The target was the YozE SAM-like domain-containing protein from Microbacteriaceae.

Target sequence: MTYTFSGWLAKQSDRDDVVGELARSVQNDGLFPKHGDKAIFDGYFSADNTVAETRQAFERAWDEFEGLPG

Starting antibody Fv, numbered sequentially along its heavy (H:) and light (L:) chains, with target residues left unprefixed below: VH: QVQLVESGGGVVQPGRSLRLSCAASGFTFSSYAMHWVRQAPGKGLEWVAVIKDDGSKKYYADSVKGRFTISRDNSKNTLYLQMNSLRAEDTAVYYCARHYSDPELGIRKMDIWGQGTMVTVSS VL: DIQMTQSPSTLSASVGDRVTITCRASQSVGDDLAWYQQKPGKAPKLLIYKASTLQSGVPLRFSGSGSGTEFTLTISSLQPDDFATYYCQQLNFPFTFGQGTKVEIK

A model of the two together, with the target as the first chain:
């Protein structure tokens, strides 16, 4: 049972959509947050060369994560 | 012998630019993300910036975003900080530090630090 | 941003005392917490990582505990070499340090 965004996202790496691409992009990144609220992860996805598509994928992933029961 | 050595500090007027260097030796530099951390005289440590091991991602503290640029040259084992539009509040000792991580063991730490280089911004 | 608050800001102690420093995060950082020692004119030195794991070469009198939002660094019997300033740091973006705790001779 995963209660963190990072834990949830790690389980999405086999998807064939933008959320799966996002999961794979952070899979081996030692800088990716393990904890924190949405603002912490938003800060990570706001690197100076992050494209709008990546930020949009993060927003979609976060919405799915927040929609989880419990 | 694992070592980080900063250089390029000095005294400059507000609005000017300065470039810091951090020379790495004794480890595979290209395998590690690298940080800049600063400390104003008599004050605490403040994180400034980090760059991914391959240089593909860069992150900045809000206080320096748009003015400072972190970069690296893995062929020269060197980390850089380009500091533009310097302000009095940028006065500090600047340290480079190695980011060690092991995702499988859940390890995250800044394990190796340089001795720092002093930047003074004053009229 | 995650705020990291240390207490106390300054601590006076004698050689042999048990010293306890606390660090509180404004939101959970799990065990992504490190402790550093810094002496005047020197770079910080890593003492503890992953909240409770001792860095190689650090004396056994240092220990760390806690997870989530509250963490403690303990020096079981203070030595002359331990008079320094101590910082906690959370290791998720934006890698926030606490404001420091200065340990002084009583």
């Amino acid at each position: 049972m995963t209660y963190t965004f990072s834990g949830w996202l790690a389980k999405q790496s086999d998807r064939d959509d933008v959320v799966g691409e996002l999961a794979r992009s952070v899979q081996n990144d030692g800088l990716f947050p393990k904890h924190g609220d949405k603002a912490i992860f938003d800060g990570y996805f706001s690197a100076d060369n992050t494209v709008a598509e990546t930020r949009q994928a993060f927003e979609r992933a976060w919405d799915e994560f927040e929609g989880l029961p419990g | 012998q694992v070592q980080l050595v900063e250089s390029g500090g000095g005294v400059v007027q507000p609005g000017r630019s300065l470039r810091l260097s951090c020379a790495a030796s004794g480890f595979t530099f290209s395998s590690y993300a690298m940080h800049w951390v600063r400390q104003a005289p008599g004050k605490g440590l403040e994180w400034v910036a980090v760059i991914k091991d391959d240089g593909s991602k860069k992150y900045y503290a809000d206080s320096v975003k748009g003015r400072f640029t972190i970069s690296r040259d893995n062929s020269k084992n060197t980390l850089y900080l380009q500091m533009n539009s310097l302000r009095a509040e940028d006065t500090a000792v600047y340290y480079c530090a190695r980011h060690y991580s092991d995702p499988e063991l859940g390890i995250r730490k800044m394990d190796i630090w340089g001795q720092g280089t002093m930047v003074t911004v004053s009229s | 941003d995650i705020q990291m608050t240390q207490s106390p800001s300054t601590l006076s102690a004698s050689v042999g005392d048990r010293v306890t420093i606390t660090c509180r995060a404004s939101q959970s950082v799990g065990d992504d917490l490190a402790w550093y020692q810094q002496k005047p004119g020197k770079a910080p030195k890593l003492l503890i990582y992953k909240a409770s794991t001792l860095q190689s070469g650090v004396p056994l009198r240092f220990s760390g505990s806690g997870s989530g939002t509250e963490f403690t660094l303990t020096i079981s019997s203070l030595q002359p070499d331990d008079f320094a300033t101590y910082y906690c740091q959370q290791l998720n973006f934006p890698f926030t340090f606490g404001q420091g705790t200065k340990v002084e001779i009583k």

All structures and outcomes were computed, and none was measured.

## Step 1

Together, H:S101N and H:R108N in CDR-H3 and L:F93P in CDR-L3 were predicted to weaken binding greatly. H:Arg108 had hydrogen-bonded to the backbone of target loop residues Gly30, Leu31 and Phe32, L:Phe93 had rested against helical Gly43, and H:Ser101 had grazed Gly30. The variant had no reliable pose, so no single edit could be blamed.

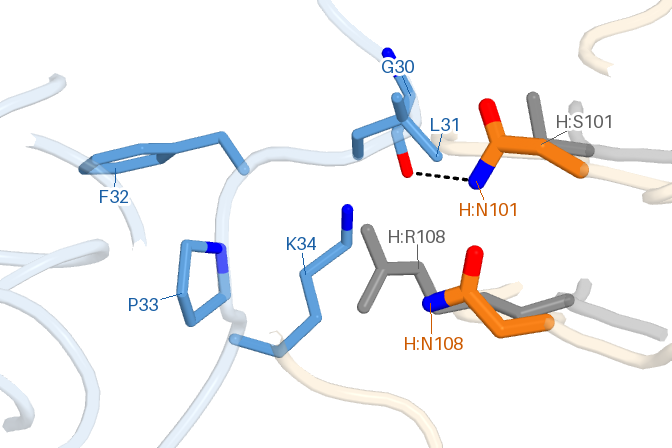
H:R108N and H:S101N beside Gly30 to Lys34, with old side chains gray, new ones orange and target residues blue. In every panel, a dashed line is a polar contact in that particular model; the text follows the consensus of the predictions, so the two can differ.

## Step 2

With H:P103I in CDR-H3, predicted binding improved. Proline had made no stable contact, whereas isoleucine lay against Asn28, Asp29 and Gly30, probably covering more of the loop with its branched nonpolar side chain. L:Asn92 also gained packing with His35. This became the baseline.

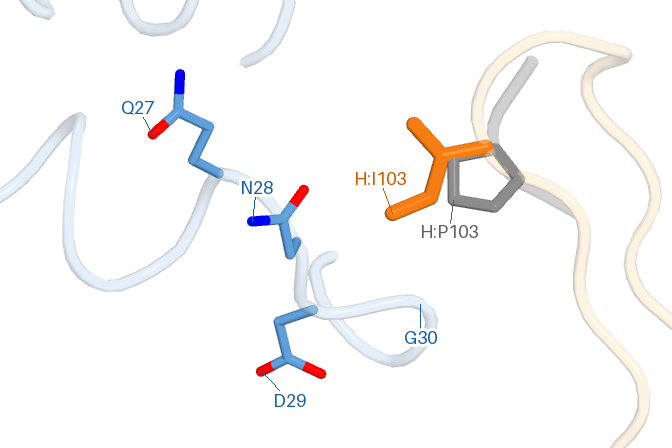
H:P103I beside Gln27, Asn28, Asp29 and Gly30.

## Step 3

H:E104R in CDR-H3 was evaluated next, and the prediction was neutral. Neither side chain engaged the target consistently, which probably explained why reversing the charge mattered little. The baseline stood.

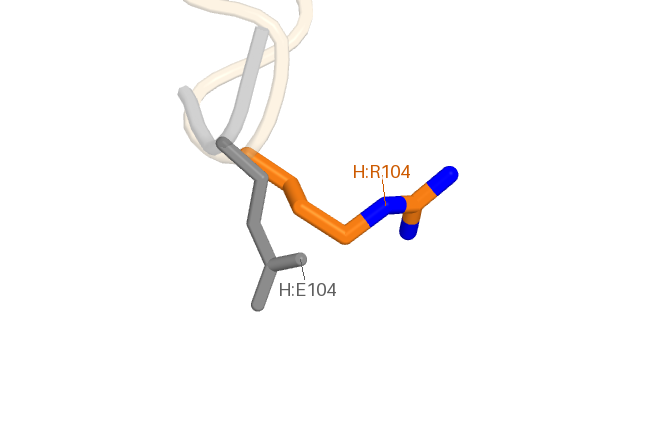
H:E104R, with no target residue close enough to be drawn.

## Step 4

Combining H:Y59R (CDR-H2), H:S101L (CDR-H3) and L:S28A (CDR-L1) sharply weakened predicted binding, and the edits were discarded. H:Tyr59 had packed against Leu31, Tyr44 and Ala47, while the serines had only brushed the target. Replacing that ring with a charged chain was a plausible cause, but it was not isolated, and the variant's pose was uncertain.

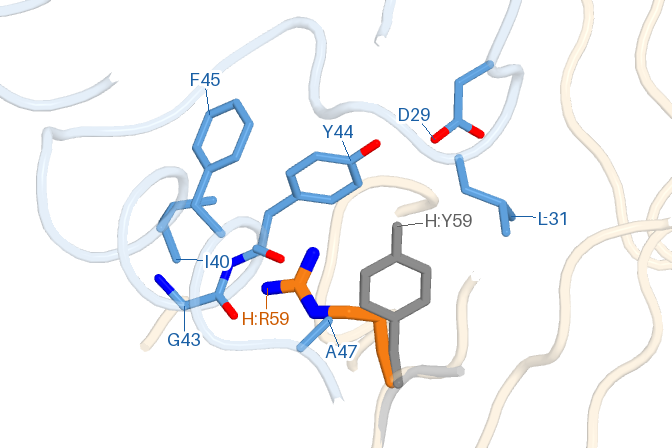
H:Y59R near Leu31, Tyr44 and Ala47, with the variant laid onto the earlier design's pose.

## Step 5

For H:R108Q, predicted binding worsened. Arginine had hydrogen-bonded to the Phe32 backbone and packed against Lys34 despite their like charges. The shorter glutamine bonded only to the Gly30 backbone, and L:Asn92 lost its His35 contacts. Relieving the repulsion apparently did not compensate, and arginine stayed.

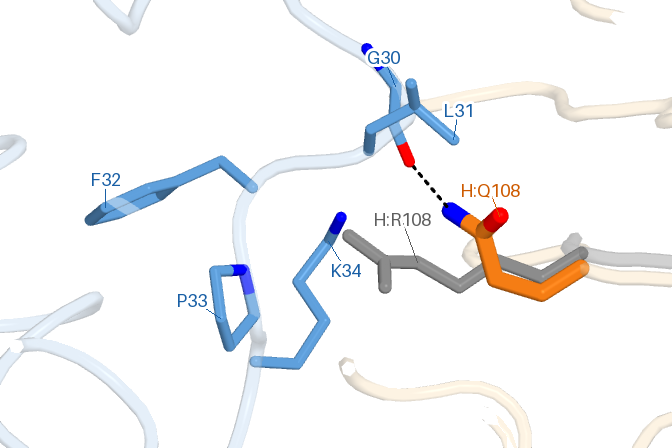
H:R108Q beside Gly30, Phe32 and Lys34.

## Step 6

L:D32W in CDR-L1 registered a predicted loss and was dropped. Tryptophan packed against Lys34 but could not reproduce aspartate's salt bridge. H:Gly106 also lost its backbone hydrogen bond to Lys34, and H:Ile103 left Gly30. Despite a new H:Lys57 salt bridge with Asp29, the result suggested that Lys34 needed a charged partner.

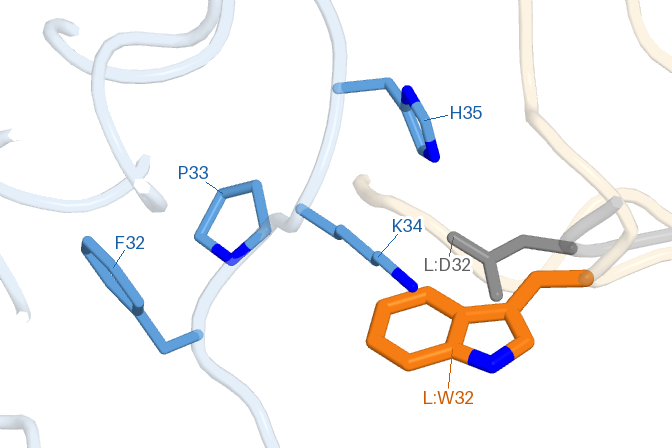
L:D32W beside Pro33, Lys34 and His35.

## Step 7

H:R108L was predicted to weaken binding greatly and was not kept. Leucine preserved packing against Lys34 but could not hydrogen-bond to the Phe32 backbone. Contacts of H:Ile103 with Gly30 and L:Asn92 with His35 also lapsed, suggesting that a short aliphatic group supported this loop poorly.

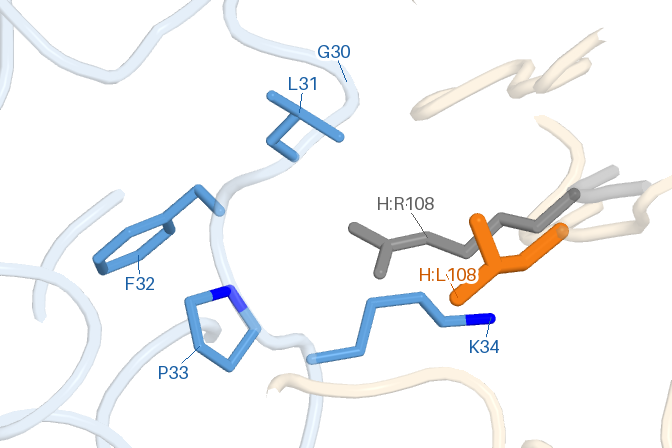
H:R108L beside Gly30, Phe32 and Lys34.

## Step 8

With H:K58T in CDR-H2, predicted binding held steady. Both residues only skimmed Ala47 and Asp48, so the lysine's charge probably contributed little. The baseline was unchanged.

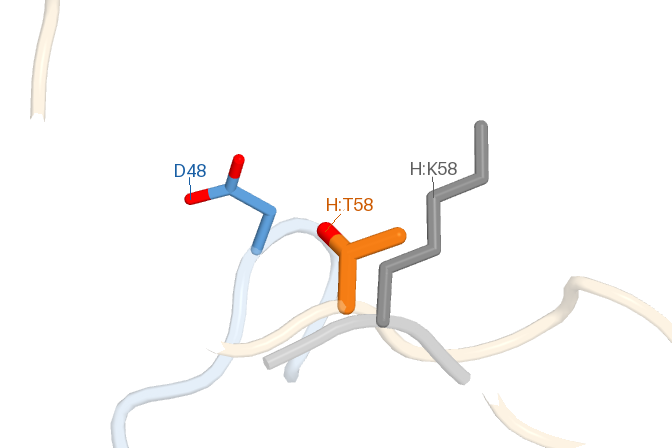
H:K58T near Asp48.

## Step 9

H:Y59V was evaluated with L:G30R and L:D31E in CDR-L1, giving a predicted loss. Valine retained Tyr44 but no longer reached Leu31 or Ala47. L:Arg30 pressed against His35, and L:Glu31 lost aspartate's marginal contact with Lys34. H:Lys57 gained contacts with Tyr44, but hydrogen bonds to Lys34 and Asp37 disappeared. The edits' effects could not be separated, and none was retained.

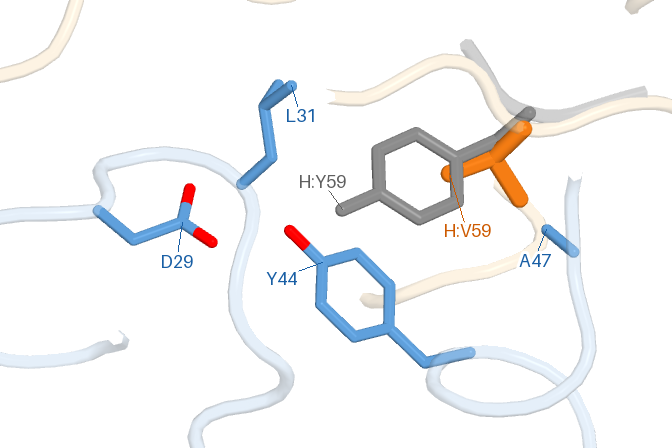
H:Y59V near Leu31, Tyr44 and Ala47.

## Step 10

L:G30N alone greatly weakened predicted binding and was rejected. Glycine had scarcely met His35, whereas asparagine packed against it, and L:Asn92 lost both its packing and its backbone hydrogen bond there. A side chain at this position may have crowded the histidine or strained CDR-L1, outweighing contacts gained with Asp29 and Lys34.

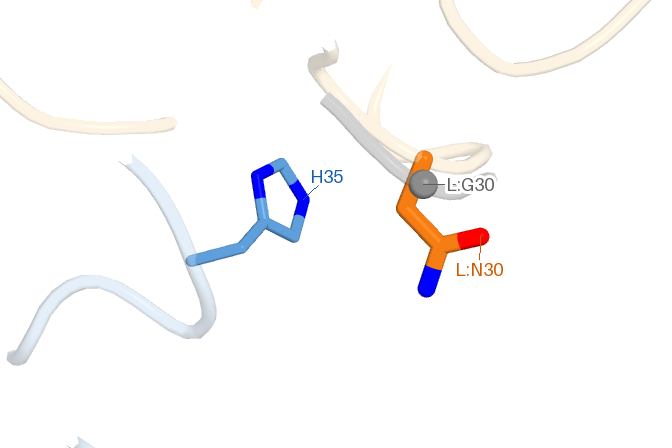
L:G30N beside His35.

## Step 11

For H:S101D, predicted binding remained about the same. Aspartate packed against Gly30, which serine had only grazed, but formed no hydrogen bond or salt bridge. The edit was not carried forward.

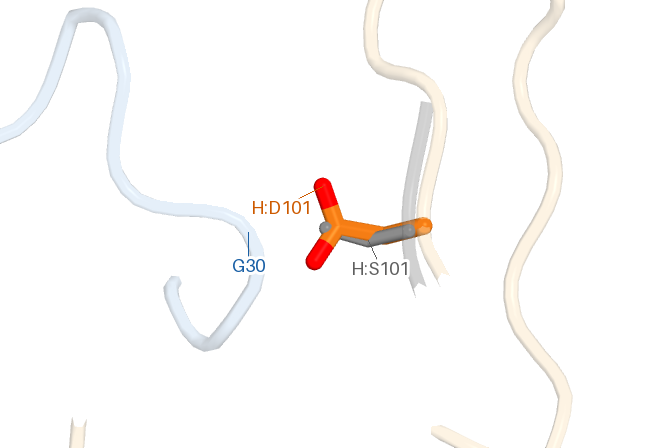
H:S101D beside Gly30.

## Step 12

H:R108Y, L:G30S and L:N92V (CDR-L3) together registered a predicted gain and formed the new baseline. Tyrosine packed against Gly30 and Lys34, giving up a backbone hydrogen bond but removing the like charge. Serine and valine both met His35, with valine forgoing asparagine's Pro33 contact and its hydrogen bonds to the Lys34 and His35 backbone.

Nearby, L:Phe93 gained Pro33, L:Phe95 gained Leu31, and H:Tyr59 hydrogen-bonded to the Tyr44 backbone. Better nonpolar packing was a plausible explanation, although this step could not apportion credit.

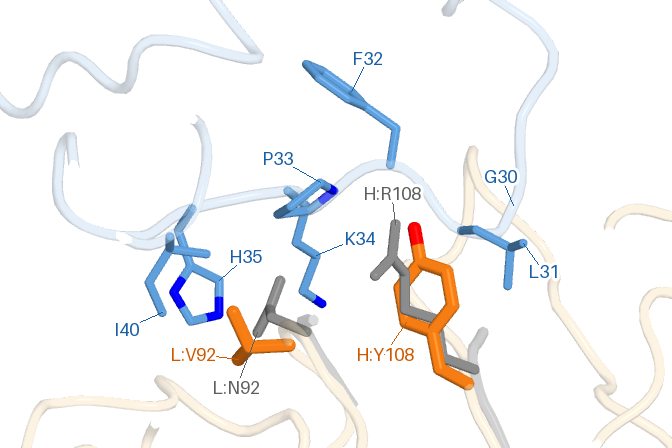
H:R108Y and L:N92V beside Gly30, Pro33, Lys34 and His35.

## Step 13

H:K58F left predicted binding essentially as it was. The ring reached Asn49 in place of lysine's faint contacts with Ala47 and Asp48, but covering this polar residue apparently offered little. Lysine stayed.

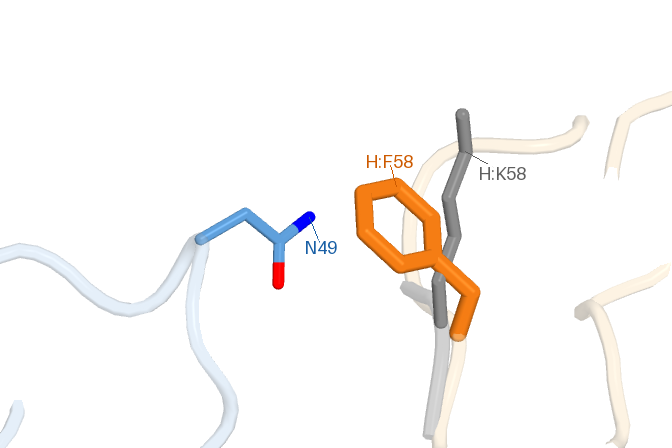
H:K58F beside Asn49.

## Step 14

With the reversion L:V92N, predicted binding worsened sharply. Valine had packed against His35, whereas asparagine touched Pro33 and hydrogen-bonded to His35 and the Lys34 backbone. However, L:Phe93 lost Pro33 and Tyr44, and H:Tyr59 lost its hydrogen bond. This isolated valine as important in this baseline, probably because it let the neighboring rings settle, and it was retained.

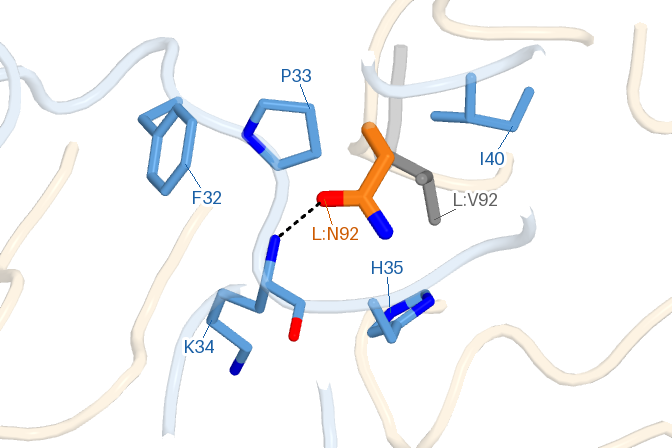
L:V92N beside Pro33, Lys34 and His35.

## Step 15

L:V29P and L:D32Y in CDR-L1, combined with L:V92R, registered a large predicted loss and were discarded. All three original residues had engaged His35, through a backbone hydrogen bond, a hydrogen bond and packing, respectively, and L:Asp32 had also paired with Lys34. Removing that acid while adding a positive charge may have been unfavorable, but no dependable pose emerged to show it.

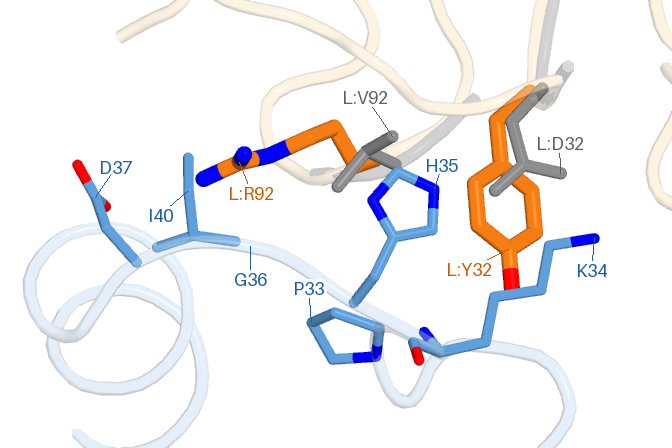
L:D32Y and L:V92R near Lys34 and His35, with the variant laid onto the earlier design's pose.

## Step 16

H:Y59N with H:G106F and H:Y108F in CDR-H3 was predicted to weaken binding greatly. H:Tyr59 had bridged Leu31, Tyr44 and Ala47, H:Tyr108 had covered Gly30 and Lys34, and H:Gly106 had made no lasting contact. The variant could not be placed confidently, leaving the cause unresolved and the baseline intact.

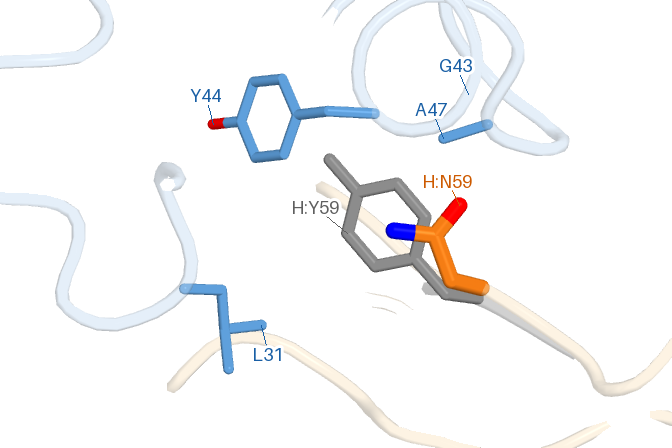
H:Y59N near Leu31, Tyr44 and Ala47.

## Step 17

With the reversion L:S30G, predicted binding improved, and this became the baseline. Glycine largely gave up serine's packing against His35, and L:Asp32 lost its hydrogen bond there, while L:Gln27 gained one to Asp37. As in step 10, the position appeared to prefer no side chain, suggesting that step 12 had gained despite its serine.

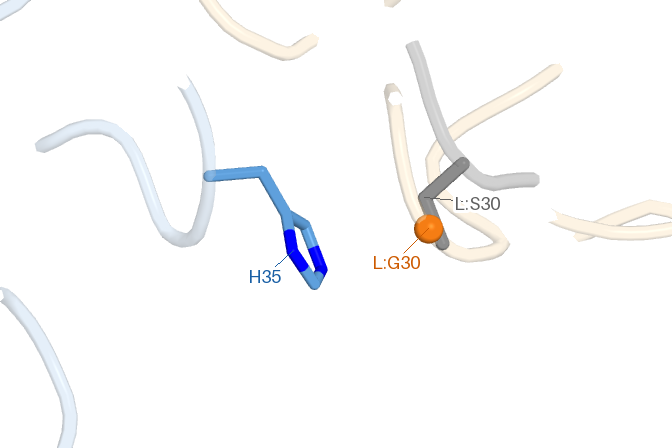
L:S30G beside His35.

## Step 18

The reversion H:Y108R was evaluated, and the prediction was neutral. Arginine exchanged tyrosine's packing on Gly30 and Lys34 for packing on Leu31 and hydrogen bonds to the backbone of Gly30, Leu31 and Phe32. The two appeared to be comparable ways of holding the loop, and tyrosine stayed.

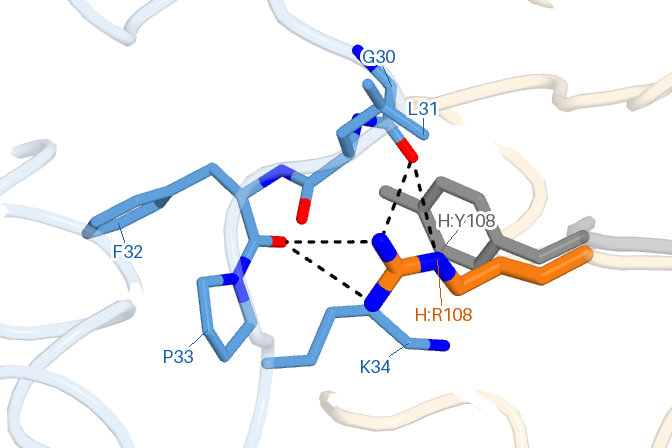
H:Y108R beside Gly30, Leu31, Phe32 and Lys34.

## Final design and target preferences

The best design, from step 17, carried H:P103I, H:R108Y and L:N92V. It had a confidently modelled interface and was predicted to bind far better than the start.

Final sequences: VH: QVQLVESGGGVVQPGRSLRLSCAASGFTFSSYAMHWVRQAPGKGLEWVAVIKDDGSKKYYADSVKGRFTISRDNSKNTLYLQMNSLRAEDTAVYYCARHYSDIELGIYKMDIWGQGTMVTVSS VL: DIQMTQSPSTLSASVGDRVTITCRASQSVGDDLAWYQQKPGKAPKLLIYKASTLQSGVPLRFSGSGSGTEFTLTISSLQPDDFATYYCQQLVFPFTFGQGTKVEIK

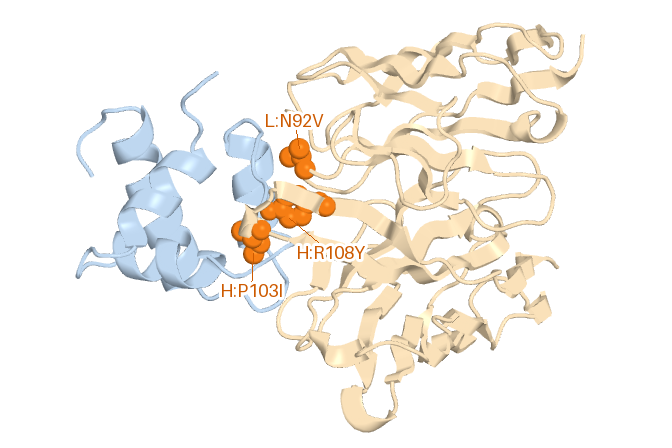
The whole final complex, with the target pale blue, the binder pale orange and side chains that differ from the start as orange spheres.

The predictions favored a binder that covered the target's Asn28 to Asp37 loop and the adjacent helix face at Ile40, Gly43 and Tyr44. Branched nonpolar side chains suited both H:Ile103, over Asn28 to Gly30, and L:Val92, against Pro33 and His35. Lys34 favored an acidic partner at L:Asp32. Position H:108 accepted tyrosine or arginine, both large and able to hydrogen-bond. The rings of H:Tyr59 and L:Phe93 covered the helix and appeared worth keeping, although they were replaced only alongside other edits.

The predictions disfavored glutamine or leucine at H:108, tryptophan at L:32, a return to asparagine at L:92, and every side chain tried in place of L:Gly30. Single edits at H:58, H:101 and H:104 changed little. Added contacts did not by themselves raise predicted binding, particularly when neighboring contacts were lost in exchange.